# Editing a helical minibinder against a Roseivivax HPt domain

Target, an HPt domain-containing protein from Roseivivax: MIDTKRISELRAELGSECFAEVAALFMADLESALGTIDPARADAVAQFHLVKGLALNLGFRDFAQLCSRIEAKDASAEDINALNRLYSTSKDALVPYLRSGDEGA

Starting binder, 82 residues: HEERERRKLEEDIEEMEEFLDELLLRMQQLLDLYLRIVKRNGGGPSEKARSTFREFFQTYMDFYQEILEAAEEAEEKERKAQ

The predicted pose of the binder on its target:
């Protein structure tokens, strides 16, 4: 589940076009960082914290809560799989807010 | 054994340097978006927009700091391994 109040406030503040561009930038970085997380890497903790920070910026509330329950240096393959599934659900929930042609306001 | 560990550290350091270069580009992209909002408003940025973008920049600045610390640690480990 996403924080729809925060997302709606961001969209109203930035405008629908700029919000969509910011969201795309954050999602691209989140996806790259999420795919890079490997406990054997020297930067594993930094990448994990970036993932969580970007999720908070986007209002991916449930994703960020899952991140908080995972130890960055001990993230298992199962943890990463759970994060990927929850990210996909969060991204799908964001799609309606990215459409500029919707008269939903 | 020692040579393999040394090579792993060198590869990690090189990748961290690449992430730092990419981070600067991403910060520039974020700044361009902020300036576009400022120009659109005509009277300067709103208090909310400024605060919101400060939070966005802080997320990337925190990552920058953590990558620098990880790189310094890896370089120290490499030096101890000879």
């Amino acid at each position: 589940m996403i924080d729809t109040k925060r997302i709606s406030e961001l969209r109203a503040e930035l405008g629908s076009e700029c919000f969509a561009e910011v969201a795309a930038l954050f999602m691209a970085d989140l996806e790259s960082a999420l795919g890079t997380i490997d406990p054997a890497r020297a930067d594993a903790v930094a990448q994990f914290h970036l993932v969580k920070g970007l999720a908070l910026n986007l209002g991916f509330r449930d994703f960020a809560q899952l991140c908080s329950r995972i130890e960055a240096k001990d993230a298992s393959a199962e943890d990463i799989n759970a994060l990927n599934r929850l990210y996909s659900t969060s991204k799908d929930a964001l799609v309606p807010y990215l459409r500029s042609g919707d008269e939903g306001a | 054994h020692e040579e393999r560990e040394r090579r792993k550290l060198e590869e990690d350091i090189e990748e961290m340097e690449e992430f730092l270069d990419e981070l600067l580009l991403r910060m520039q992209q974020l700044l361009d978006l902020y300036l576009r909002i400022v120009k659109r408003n005509g009277g300067g940025p709103s208090e909310k927009a400024r605060s919101t973008f400060r939070e966005f920049f802080q997320t990337y600045m925190d990552f920058y700091q953590e990558i620098l610390e990880a790189a310094e640690e890896a370089e120290e480990k490499e030096r101890k391994a000879q």

The binder lays two helices across a mostly helical site. Target Leu14, Val22, Phe26, Leu50 and Leu54 offer a hydrophobic surface, bordered by the acidic Glu13, Glu21 and Asp29 and a loop carrying Arg41 and Ala42. Every structure and outcome here is a computed prediction, not a laboratory measurement.

Each design edits the parent, the best binder so far. Residues belong to the binder unless marked as the target's.

## Glutamate 15 to aspartate, glutamate 73 to arginine

Glu15, on the first helix, forms a salt bridge with target Arg41; Glu73, on the second, has no steady partner. Grafting these edits onto the parent improves its predicted grip, and this design becomes the parent. Asp15 keeps the bridge, Asp12 joins it, and Arg26 gains packing on target Leu25. Arg73 makes no steady contact. The shorter acid may let its neighbour share target Arg41, though neither edit is tested alone.

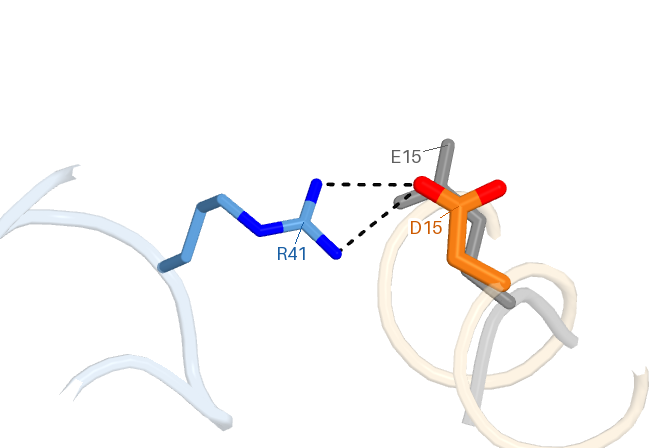
Glutamate 15 to aspartate beside target Arg41, with the old side chain gray, the new one orange and the target blue. Dashes in these pictures mark polar contacts in a single prediction; the text goes by what most predictions agree on, which may be fewer bonds.

## Lysine 48 to alanine, alanine 70 to valine

On the second helix, Lys48 rests against target Glu13, while Ala70 grazes target Ala42 and Asp43. Against the parent, this design is predicted to be a poorer binder and is dropped. Ala48 keeps its contact. Val70 packs on target Ala42, but Asp12 loses its hold there, suggesting crowding.

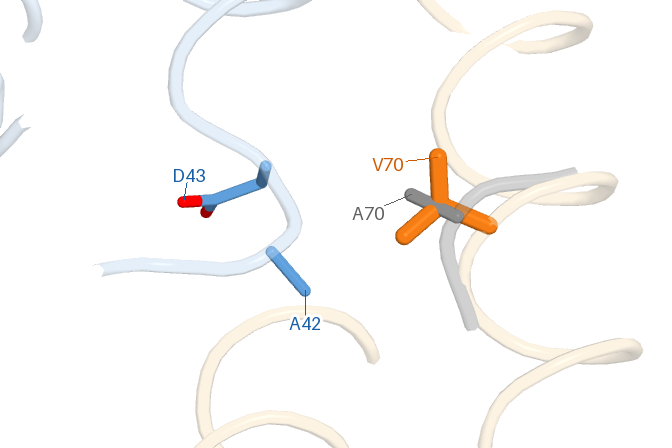
Alanine 70 to valine near target Ala42 and Asp43.

## Arginine 40 to lysine, alanine 70 to valine

Arg40, late in the first helix, hydrogen-bonds to the backbone of target Leu14; Ala70 skims the target loop. Predicted binding goes down, so the parent stays. Lys40 finds no steady partner, and Val70 again meets target Ala42. Valine is common to both setbacks, making it the likelier cause.

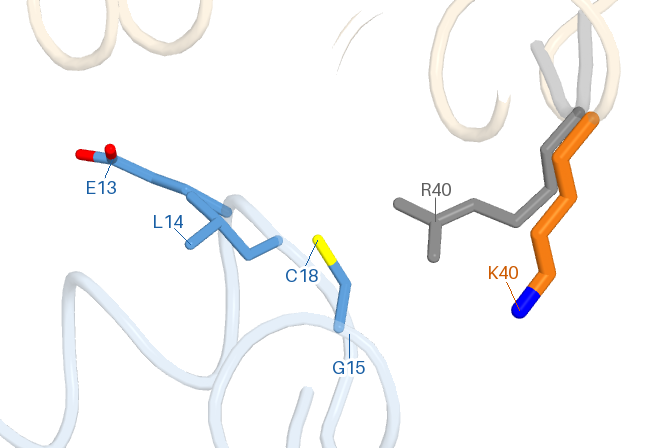
Arginine 40 to lysine near target Glu13, Leu14 and Gly15.

## Phenylalanine 19 to leucine, threonine 59 to tyrosine

Phe19, on the first helix, contacts target Thr36 and Gln47. Thr59, on the second, sits against target Gly53 and Leu54 and hydrogen-bonds to target Asn57. Grafting in this pair greatly loosens the modelled grip, and it is discarded. Leu19 only brushes target Gln47, Tyr59 merely packs on target Asn57, and salt bridges to target Arg6 and Arg41 are lost. Leucine may be too short, or tyrosine too bulky for the close approach to glycine.

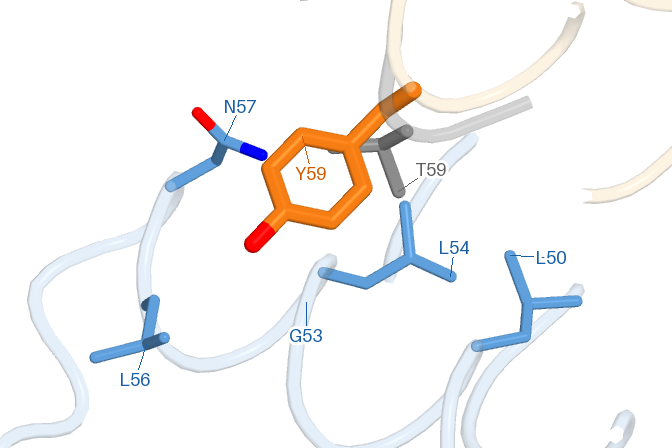
Threonine 59 to tyrosine near target Gly53, Leu54 and Asn57.

## Tyrosine 60 to tryptophan, glutamate 66 to glutamine

Tyr60 lies centrally among target Phe26, Leu50 and Leu54, hydrogen-bonding to target Asp29. Glu66 touches target Ala46 and hydrogen-bonds to target His49. The design is predicted to bind less well than the parent, which stays. Gln66 preserves its contacts, whereas Trp60 loses target Phe26 and the hydrogen bond. Tyrosine probably suits a pocket that is oily with a polar edge.

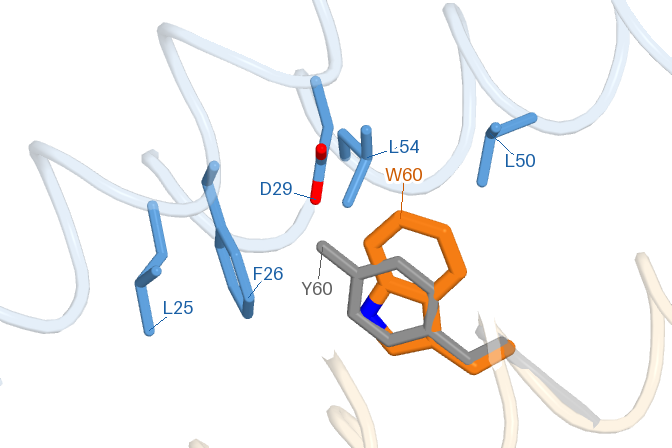
Tyrosine 60 to tryptophan among target Phe26, Asp29, Leu50 and Leu54.

## Aspartate 12 to glutamate, leucine 33 to isoleucine

Asp12 bridges to target Arg41 and hydrogen-bonds to the backbone of target Ala42. Further along the first helix, Leu33 contacts target Glu21 and Val22. Predicted binding goes up, giving a new parent. Glu12 keeps the backbone bond but trades the bridge for packing. Ile33 additionally reaches target Cys18, and Phe53 gains target Val22. Closer hydrophobic packing may explain the gain, though either edit could contribute.

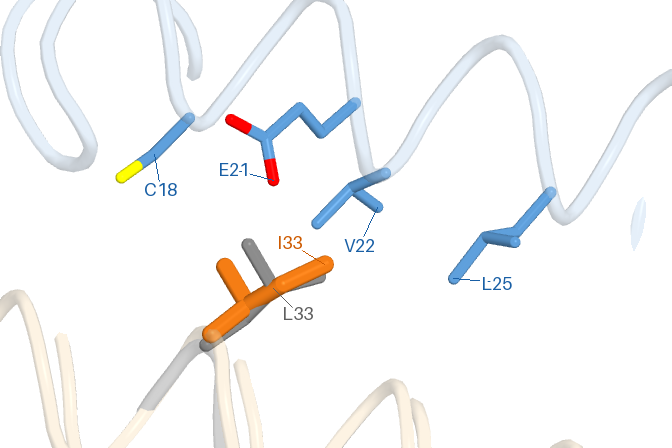
Leucine 33 to isoleucine beside target Cys18, Glu21 and Val22.

## Lysine 48 to alanine, threonine 59 to valine

Lys48 touches target Glu13, and Thr59 hydrogen-bonds to target Asn57. Grafting on these edits leaves the predicted grip about the same, so the parent is kept. Ala48 retains its contact. Val59, shaped like threonine, still fits against target Gly53 and Leu54 without the bond, so size seems to matter more than the hydroxyl. Tolerance of Ala48 also points back to Val70 as the earlier liability.

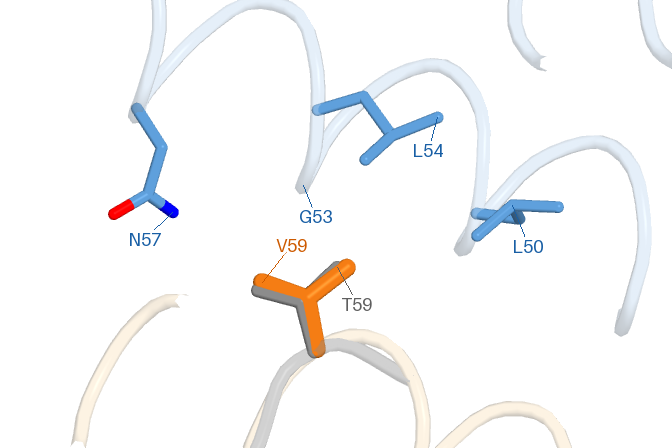
Threonine 59 to valine near target Gly53, Leu54 and Asn57.

## Isoleucine 37 to lysine, phenylalanine 56 to glutamate

Ile37 covers target Leu14 and Cys18; Phe56 lies against target Val22, Phe26 and Asn57. The design is predicted to be a far poorer binder than the parent and is dropped. No reliable bound arrangement emerges. Both edits put charge against hydrophobic surface, where shedding water is probably too costly.

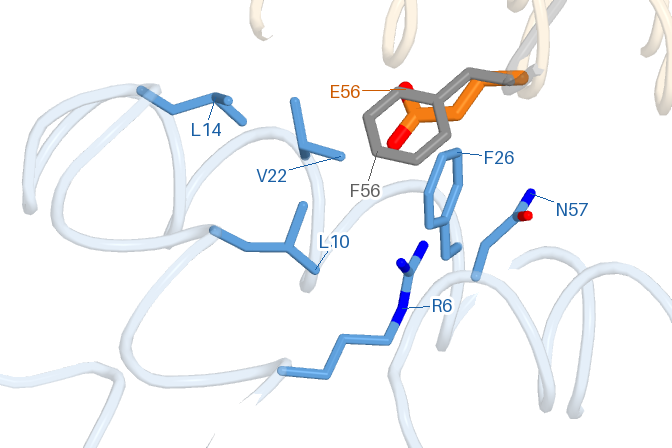
Phenylalanine 56 to glutamate, laid onto the parent's pose, near target Val22, Phe26 and Asn57.

## Phenylalanine 56 to leucine, glutamate 66 to aspartate

Phe56 reaches target Val22, Phe26 and Asn57, while Glu66 hydrogen-bonds to target His49. Modelled binding goes down, and the parent stands. Leu56 loses target Val22, and Asp66 loses target His49. New contacts from Lys8 and Thr52 apparently cannot offset the reduced reach of the two smaller side chains.

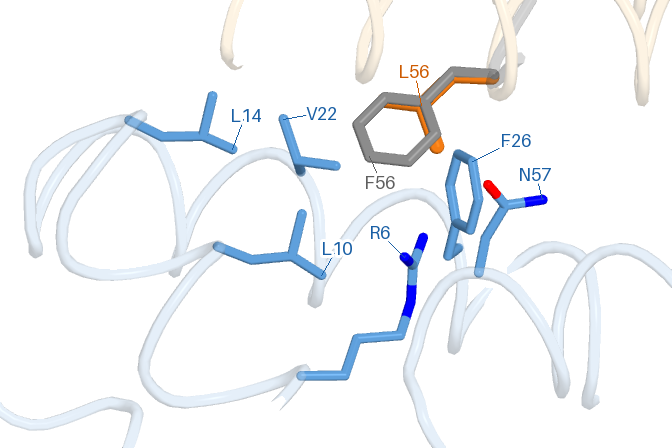
Phenylalanine 56 to leucine near target Val22, Phe26 and Asn57.

## Tyrosine 34 to phenylalanine, arginine 40 to lysine

Tyr34, on the first helix, makes no steady contact; Arg40 bonds to the backbone of target Leu14. Grafting in the pair leaves the predicted grip essentially unchanged, and neither edit is kept. Neither new residue holds the target steadily, so the arginine's hydrogen bond appears dispensable.

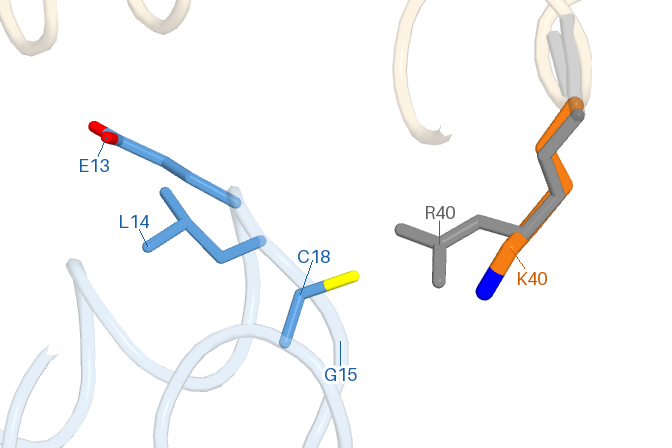
Arginine 40 to lysine near target Leu14, Gly15 and Cys18.

## Isoleucine 37 to phenylalanine, lysine 48 to arginine

Ile37 sits on target Leu14 and Cys18, and Lys48 on target Glu13. This design is predicted to bind about as well as the parent, which remains. Both replacements keep those partners, while Arg40 swaps its backbone bond for a salt bridge to target Glu17. The patch under position 37 seems to accept a nonpolar ring.

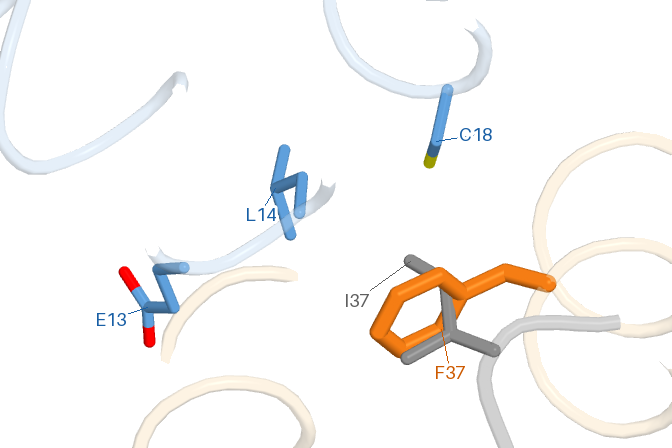
Isoleucine 37 to phenylalanine near target Glu13, Leu14 and Cys18.

## Isoleucine 37 to histidine, isoleucine 67 to valine

Ile37 contacts target Leu14 and Cys18; Ile67, on the second helix, contacts target Ala46. Predicted binding falls sharply, and the design is discarded. His37 keeps its packing and bonds to the backbone of target Leu14, but Val67 hardly reaches its partner, and Glu12 and Phe19 lose contacts. A polar ring on an oily patch, or the shortened residue 67, may unseat the binder.

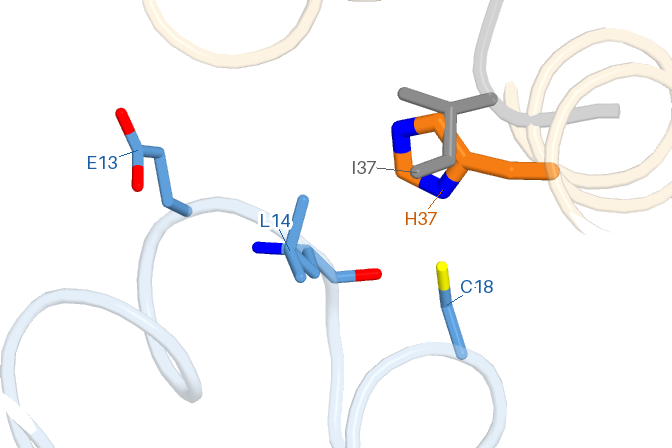
Isoleucine 37 to histidine near target Glu13, Leu14 and Cys18.

## Phenylalanine 56 to tyrosine, alanine 70 to arginine

Phe56 lies on target Val22, Phe26 and Asn57, and Ala70 now rests on target Ala42. Grafting on these edits greatly weakens the predicted grip, so the parent stays. Tyr56 keeps the same partners, while Arg70 only skims target Ala42 and Val45. The contacts leave so large a loss unexplained; a buried hydroxyl or bulk beside the loop could be responsible.

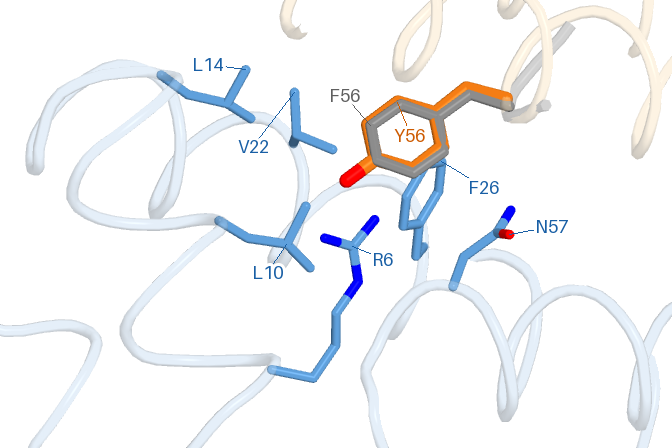
Phenylalanine 56 to tyrosine near target Val22, Phe26 and Asn57.

## Glutamate 12 to glutamine, arginine 36 to tyrosine

Glu12 holds target Arg41 and Ala42, and Arg36 forms a salt bridge with target Glu21. Against the parent, the design is predicted to be a much poorer binder and is dropped. The model cannot place it confidently. Each edit removes a charge facing an opposite one, plausibly weakening both ends of the first helix.

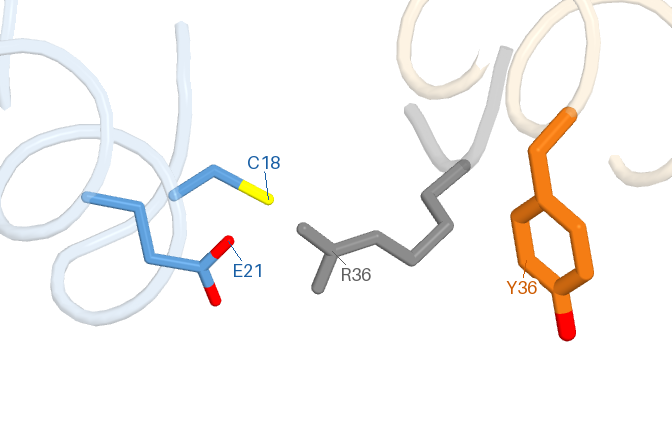
Arginine 36 to tyrosine, laid onto the parent's pose, near target Cys18 and Glu21.

## Histidine 1 to serine, alanine 74 to valine

His1, at the binder's tip, has no steady partner, and Ala74 grazes target Ala42. Predicted binding goes up, and this design becomes the parent. Ser1 stays free and Val74 still only grazes. Phe19 gains target Asp43, although Glu12 also nears that like charge. These contacts do not clearly explain the improvement.

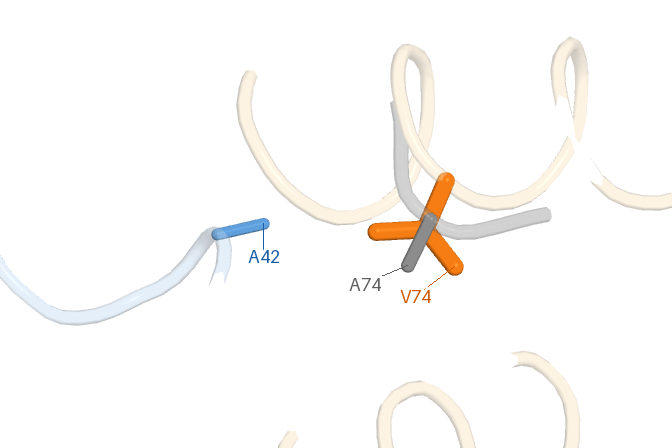
Alanine 74 to valine near target Ala42.

## Lysine 48 to alanine, threonine 59 to valine, on the new parent

Lys48 still touches target Glu13, and Thr59 still bonds to target Asn57. Grafting in the pair leaves the modelled grip about level, so the parent stands. Both positions keep their packing, while the hydrogen bonds from position 59 and from the Ala49 backbone to target Glu13 disappear. Neither bond looks essential.

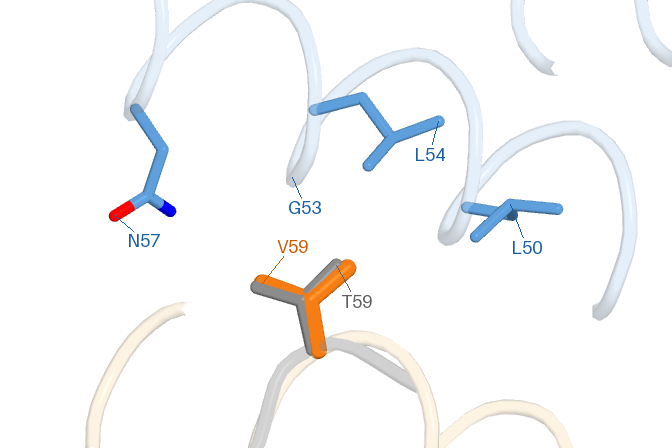
Threonine 59 to valine beside target Gly53, Leu54 and Asn57.

## Glutamate 12 to alanine, arginine 73 to histidine

In this parent, Glu12 and Arg73 both hydrogen-bond to the backbone of target Ala42, and Glu12 also touches target Arg41. The design is predicted to be a far poorer binder and is set aside. Neither replacement makes steady contact, and Met16, Phe19 and Ala70 also lose partners. The long polar side chains probably secure this end of the interface.

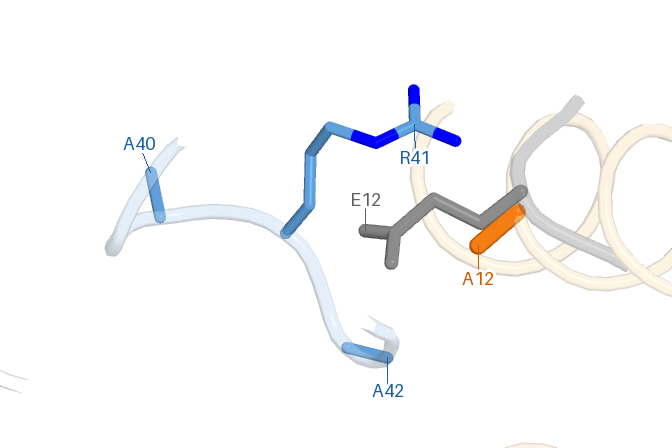
Glutamate 12 to alanine near target Ala40, Arg41 and Ala42.

## Glutamine 29 to valine, isoleucine 37 to tryptophan

Gln29, midway along the first helix, leans on target Leu25; Ile37 covers target Leu14 and Cys18. Predicted binding drops steeply, and the parent stays. No dependable pose is found. Tryptophan may overfill the patch, or valine, a poorer helix former, may disturb the helix.

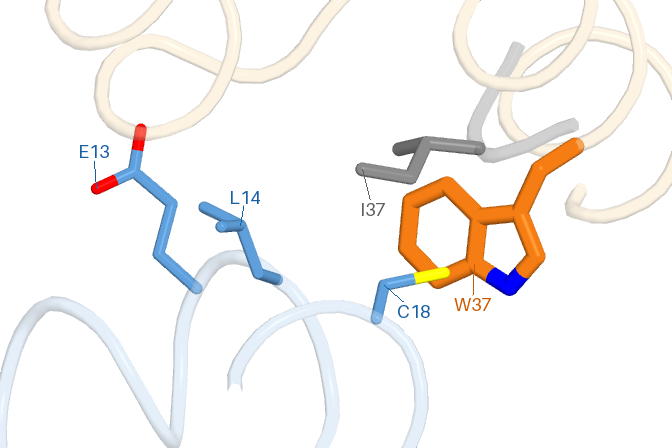
Isoleucine 37 to tryptophan, laid onto the parent's pose, near target Glu13, Leu14 and Cys18.

## Isoleucine 37 to tyrosine, alanine 70 to histidine

Ile37 rests on target Leu14 and Cys18, and Ala70 on target Ala42. Grafting on this pair greatly loosens the predicted grip, and it is discarded. Both rings keep those contacts, and Tyr37 bonds to the backbone of target Glu13, but Glu12 loses the target loop. His70 may crowd it out, as Val70 seemed to do with Asp12, though Tyr37 could also shift the helix.

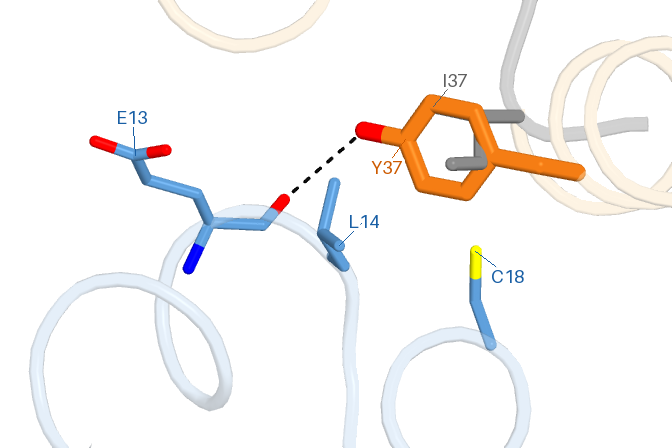
Isoleucine 37 to tyrosine near target Glu13, Leu14 and Cys18.

## The best design

The last parent is the best overall: SEERERRKLEEEIEDMEEFLDELLLRMQQLLDIYLRIVKRNGGGPSEKARSTFREFFQTYMDFYQEILEAAERVEEKERKAQ

It carries Ser1, Glu12, Asp15, Ile33, Arg73 and Val74. Its interface is confidently modelled, and its predicted binding is far better than the starting binder's.

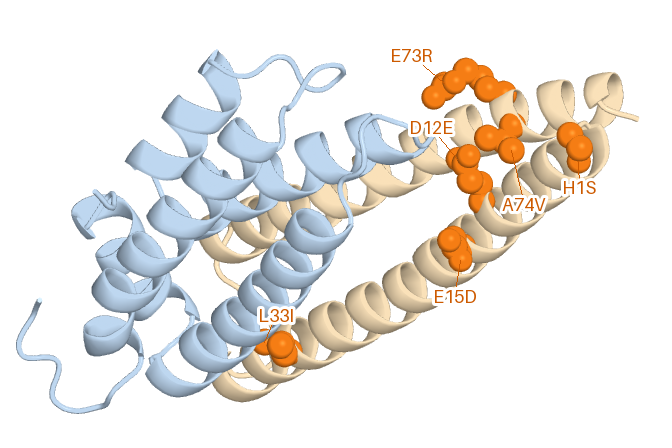
The final complex, target pale blue and binder pale orange, with side chains that differ from the start as orange spheres.

## What this target wants

The predictions favor a hydrophobic centre: Ile33 and Ile37 over target Leu14, Cys18 and Val22, Phe56 against target Val22 and Phe26, and Tyr60 reaching target Asp29. Position 37 tolerates phenylalanine, and position 59 takes a compact threonine or valine.

Around that centre, they favor acids at 12 and 15 near target Arg41, Arg73 at the target loop's backbone, Arg36 opposite target Glu21, and enough reach at 19, 66 and 67. Positions 40 and 48 are more forgiving.

They disfavor anything larger than alanine at 70, bulk at 59, charged residues or rings with polar groups at 37, and replacing Phe56 or Tyr60. Because every edit comes with a partner, these single-position preferences remain inferences.